Scientist: The target is a bacterial toxin, possibly just one domain of it, and the binder is an antibody Fv.

Target sequence: MPVTYHLTPDAQSDLIGIHRFTLAQWGTTQSKTYLSGLRQTILLLAETPSLGKNRPEVRMNVFSFPYSSHVIYYIQHEHQFVVFGILHKSMVPLAHLAEREII

Starting binder: VH: QVQLQQSGPRLVRPSQTLSLTCAISGDSVSNDDYGWSWIRQSPSRGLEWLGRTYWWDGWTNDYAVSVKSRITVNPDTSRNQFTLQLNSVTPEDTALYYCARSETFAFGLPGSFEYWGQGTLVTVSS VL: QSALTQPASVSGSPGQSITISCTGTSSDVMGKKFVSWYQQHPDKAPKVLLYEVSKRASGVSSRFSGSKSGNTASLTISGLQAEDQADYHCSSLANEEYQVFGGGTKLTVL

Where is the site?

Colleague: It is mostly helical, spanning target P9 to R20 and T28 to I42, with loop residues including Y5 to L7. Numbering runs sequentially along each chain, and I call binder residues heavy or light. All structures and outcomes here come from computed predictions of the interface, not from measurements.

Scientist: What does F to L at heavy position 105, in CDR-H3, do?

Colleague: Predicted affinity is higher, so this becomes the parent sequence, the base for further swaps. Phenylalanine rests against target I16, while leucine reaches both I16 and H19. Heavy E103 also gains a salt bridge to target R20. The smaller, branched side chain may fit this helix better.

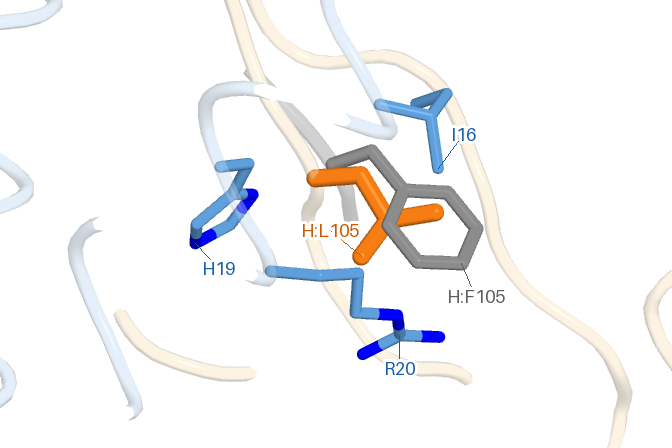
Heavy F to L at position 105, with the old side chain gray, the new one orange, and target I16, H19 and R20 blue. Each close-up shows one of several predicted models, with close polar atoms joined by dashes; the discussion ignores those that don't recur across predictions.

Scientist: And D to W at heavy position 32, in CDR-H1?

Colleague: That variant ranks worse, so aspartate stays. Tryptophan keeps the packing and backbone hydrogen bond with target K32 and adds target T28. The extra contact may not repay losing a negative charge beside a lysine.

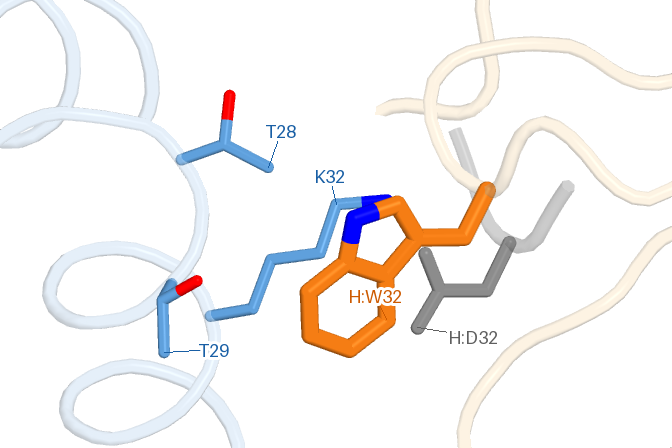
Heavy D to W at position 32, with target T28, T29 and K32.

Scientist: What about two light swaps, K to E at position 55 and E to H at position 96?

Colleague: Together they score above the parent sequence, and both carry forward. In CDR-L2, light K55 sits near the similarly charged target R20. In CDR-L3, light E96 hydrogen-bonds to target H6 and the L7 backbone. Neither replacement makes a steady contact in this model. Relief of repulsion is plausible, but neither swap can be credited alone.

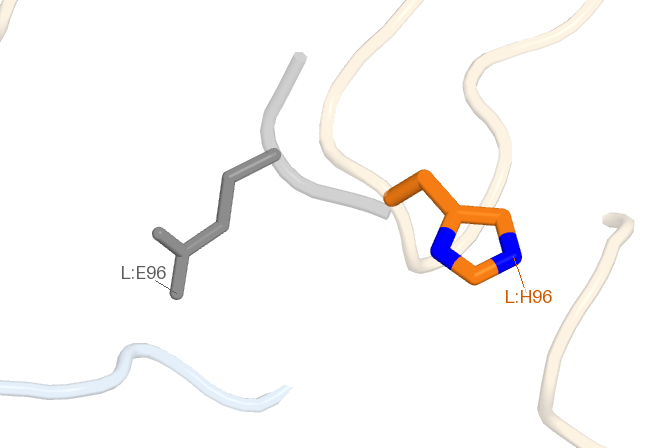
Light E to H at position 96, with the old binder overlaid on the new pose and no target residue close enough to draw.

Scientist: How does F to W at heavy position 107, in CDR-H3, fare?

Colleague: Predicted affinity is much lower. Phenylalanine nestles among target Y5, L7, L15, L38, R39 and I42, a largely hydrophobic pocket. Tryptophan keeps those neighbors and hydrogen-bonds to the target L35 backbone, but heavy L109 loses target I16. The larger ring may strain the loop's fit.

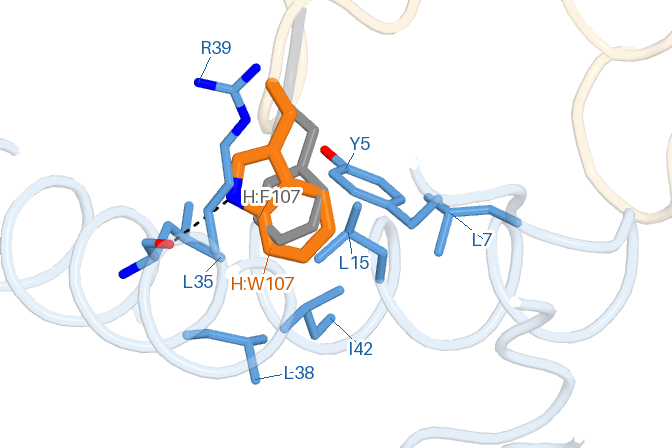
Heavy F to W at position 107, amid target Y5, L7, L15, L35, L38, R39 and I42.

Scientist: And F to N at that position?

Colleague: It ranks far worse, and the binder cannot be reliably placed. A small polar amide is probably a poor substitute for the ring among hydrophobic neighbors.

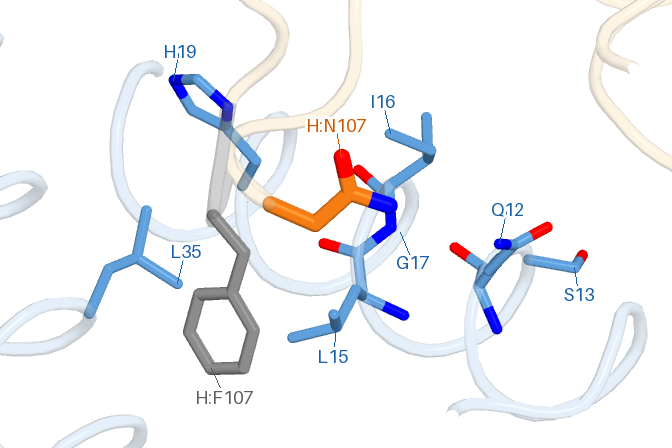
Heavy F to N at position 107, overlaid on the parent pose, with target residues including L15, I16, H19 and L35.

Scientist: What happens with E to D at heavy position 103, in CDR-H3?

Colleague: The variant scores far below the parent sequence. Glutamate forms a salt bridge with target R20, whereas the pose with aspartate is uncertain. The charge is unchanged, so reach may be the problem.

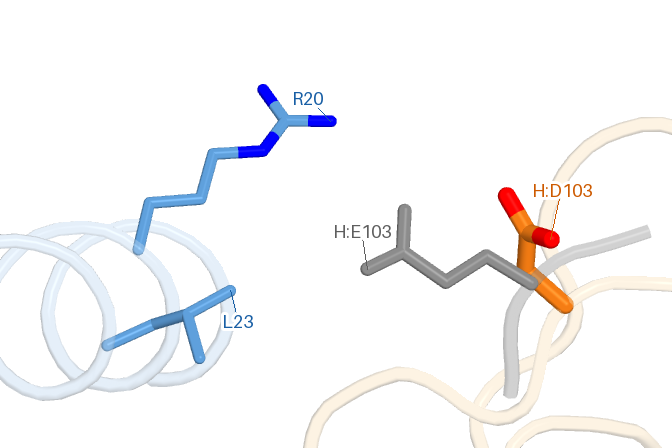
Heavy E to D at position 103, with target R20 and L23.

Scientist: How about D to N at heavy position 33, in CDR-H1?

Colleague: Predicted affinity is about the same, and aspartate stays. Its salt bridge to target K32 gives way to glancing contact with target T28 and K32. Heavy D32 trades its own bridge to that lysine for packing and a backbone hydrogen bond, and heavy W56 gains target L35. These changes may offset each other.

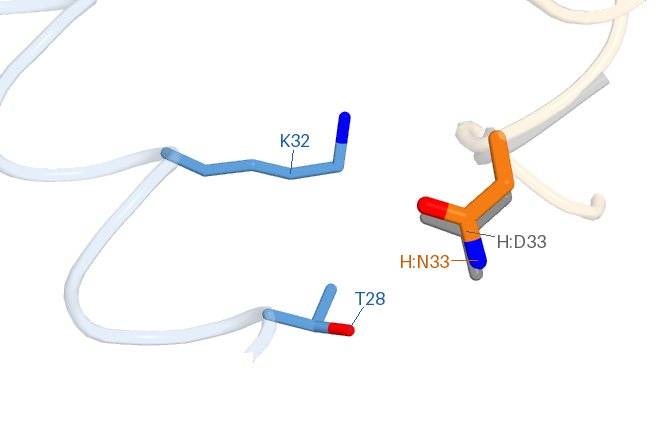
Heavy D to N at position 33, with target T28 and K32.

Scientist: And L to V at heavy position 109, in CDR-H3?

Colleague: That ranks much worse. Leucine spans target Q12 and I16, but the shorter valine reaches only I16. Nearby packing rearranges too: heavy F107 trades target L7 for L35, and light K32 loses target P9. Leucine's length may help seat both chains.

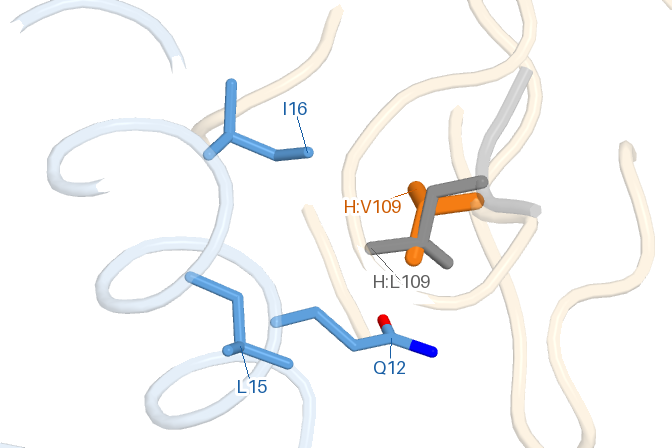
Heavy L to V at position 109, with target Q12, L15 and I16.

Scientist: What does F to Y at heavy position 107 give?

Colleague: A far lower predicted affinity, with no dependable pose. Tyrosine adds only a hydroxyl, suggesting that phenylalanine's pocket tolerates little extra size or polarity.

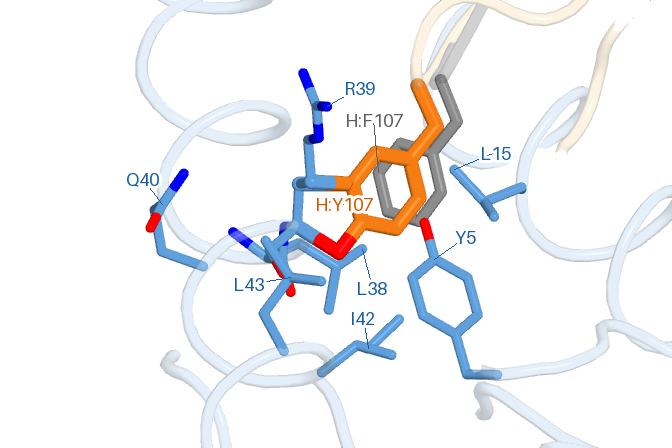
Heavy F to Y at position 107, with target residues including Y5, L15, L38, R39 and I42.

Scientist: And F to I at light position 34, in CDR-L1?

Colleague: This variant ranks better and becomes the parent sequence. Phenylalanine touches target Q12 and I16, while isoleucine keeps only I16. Light K32 gains target S13 and light K33 gains target I16, though heavy F107 loses target L7. A smaller hydrophobic residue may let CDR-L1 settle against the helix.

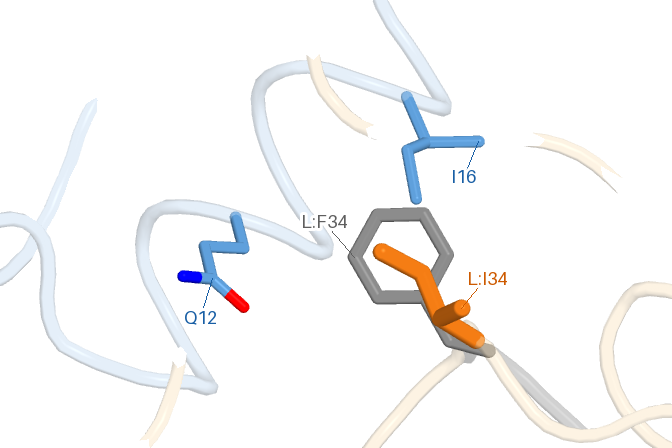
Light F to I at position 34, with target Q12 and I16.

Scientist: What about L to N at light position 93, in CDR-L3?

Colleague: It scores below the parent sequence. Leucine only grazes target Q12, and asparagine hydrogen-bonds to it, but light K32 loses target S13. The new bond may not cover the cost of taking polar groups out of water.

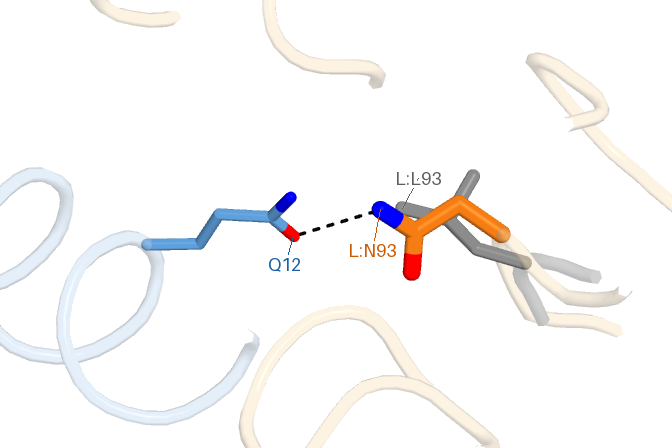
Light L to N at position 93, with target Q12.

Scientist: How does F to T at heavy position 107 compare?

Colleague: It ranks far worse, and its placement is unreliable. Small, polar threonine presumably cannot fill the ring's space among target Y5, L15, L38, R39 and I42.

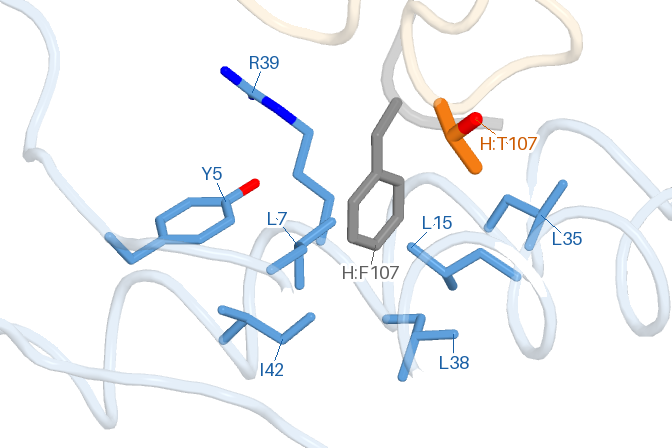
Heavy F to T at position 107, with target residues including Y5, L15, L38, R39 and I42.

Scientist: And E to R at heavy position 103?

Colleague: Predicted affinity is much lower. The salt bridge to target R20 disappears, and arginine finds no lasting partner. Light K33 now lies near that same positive residue, and heavy L105 loses target H19. Taken with the aspartate variant, this suggests that both charge and length matter.

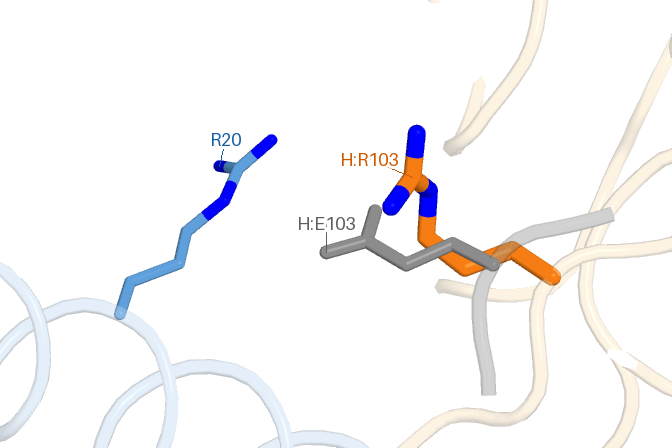
Heavy E to R at position 103, with target R20.

Scientist: What comes of A to Y at heavy position 106, in CDR-H3?

Colleague: The variant scores far below the parent sequence. Alanine tucks against target L15, H19 and L35, with a backbone hydrogen bond to H19. Tyrosine exchanges H19 for I16, the pose shifts, and heavy D32 and D33 lose their salt bridges to target K32. There seems to be too little room for a ring.

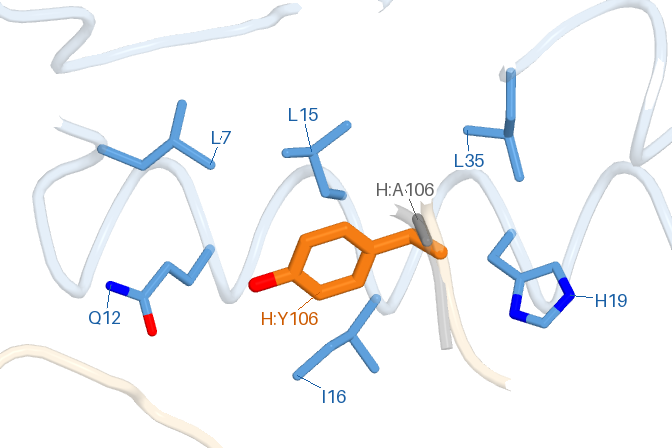
Heavy A to Y at position 106, with target residues including L15, I16, H19 and L35.

Scientist: What about K to D at light position 33, in CDR-L1, with H to E at light position 96?

Colleague: The pair ranks much worse. Light K33 lies against target S13 and I16, whereas aspartate only brushes S13. In the current parent sequence, light H96 touches target H6 and P9 and has a backbone hydrogen bond with target Q12. Glutamate holds none of these. Either loss could contribute.

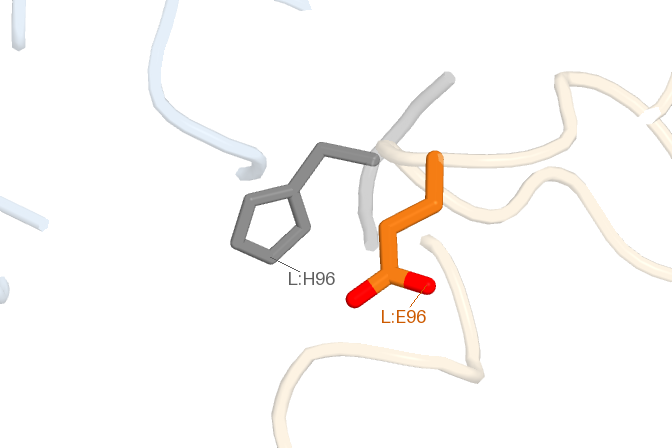
Light H to E at position 96, with the old binder overlaid on the new pose and no target residue close enough to draw.

Scientist: And K to M at light position 32, in CDR-L1?

Colleague: Predicted affinity is lower. Lysine contacts target P9, D10 and S13 and forms a salt bridge with D10. Uncharged methionine makes no steady contact. Light K33 takes over P9 and D10 but gives up target I16, so one lysine apparently cannot do both jobs.

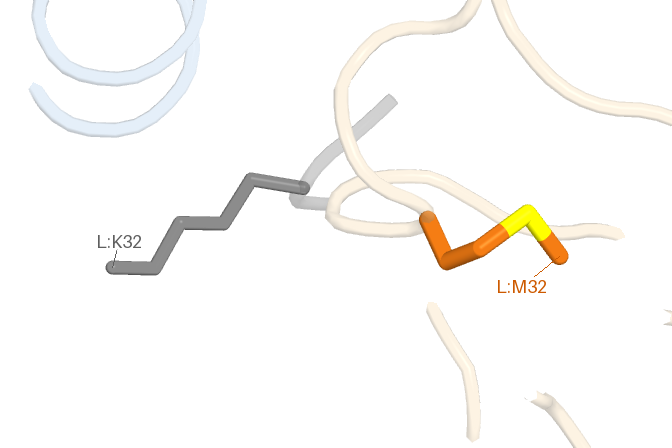
Light K to M at position 32, with the old binder overlaid on the new pose and no target residue within drawing range.

Scientist: How about L to G at heavy position 105, with Y to K at light framework position 51?

Colleague: That variant scores far below the parent sequence and has no trustworthy pose. Glycine removes the side chain covering target I16 and H19 and may loosen the loop. Lysine puts a positive charge where tyrosine skims target R20. Their effects cannot be separated.

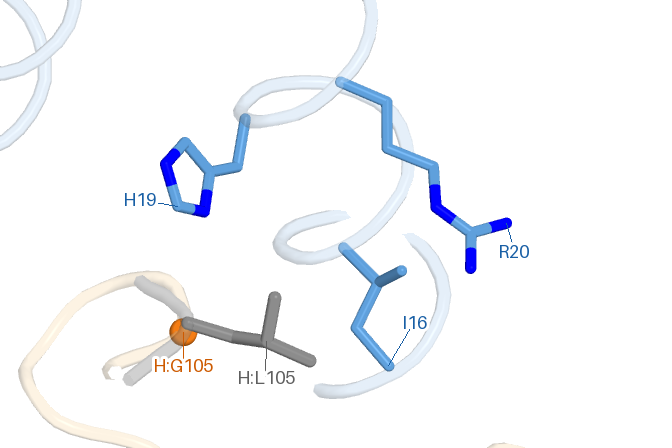
Heavy L to G at position 105, with target I16, H19 and R20.

Scientist: And F to Q at heavy position 107, with K to N at light position 32?

Colleague: Predicted affinity is far lower, and the binding geometry is uncertain. The binder loses both the ring in the hydrophobic pocket and the charge paired with target D10, so both swaps may play a part.

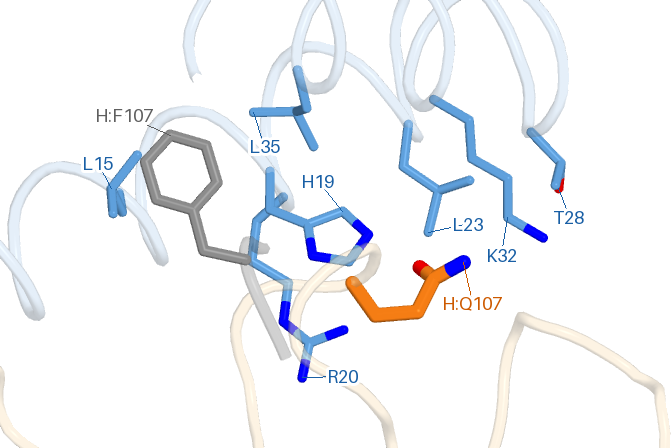
Heavy F to Q at position 107, overlaid on the parent pose, with target residues including L15, H19, K32 and L35.

Scientist: Which design ranks best overall?

Colleague: The one carrying heavy L105 with light I34, E55 and H96. Its predicted affinity is far higher than the starting binder's, and its interface is modelled with confidence.

Final binder: VH: QVQLQQSGPRLVRPSQTLSLTCAISGDSVSNDDYGWSWIRQSPSRGLEWLGRTYWWDGWTNDYAVSVKSRITVNPDTSRNQFTLQLNSVTPEDTALYYCARSETLAFGLPGSFEYWGQGTLVTVSS VL: QSALTQPASVSGSPGQSITISCTGTSSDVMGKKIVSWYQQHPDKAPKVLLYEVSERASGVSSRFSGSKSGNTASLTISGLQAEDQADYHCSSLANHEYQVFGGGTKLTVL

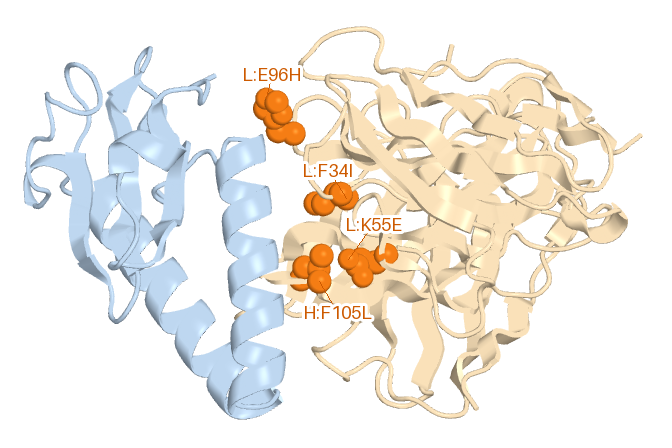
The whole final complex, with the target pale blue, the binder pale orange, and side chains that differ from the start as orange spheres.

Scientist: So what does this target want from a binder?

Colleague: The predictions favor a closely fitted hydrophobic CDR-H3. That means phenylalanine at heavy 107 for the pocket around target L15, L38 and I42, a small alanine at heavy 106, and leucines at heavy 105 and 109 along the helix from target Q12 to H19. Beside them, isoleucine is preferred to phenylalanine at light 34.

Around that core, they favor complementary charges: heavy E103 and light E52 for target R20, and light K32 for target D10. Heavy D32 and D33 face target K32, though D33 can become asparagine with little change. Light E55 and H96 are supported as a pair.

The predictions argue against enlarging heavy 106, making heavy 107 bigger or more polar, shortening heavy 103 or 109, and placing positive charge near target R20. An added contact or hydrogen bond does not by itself make a design rank better.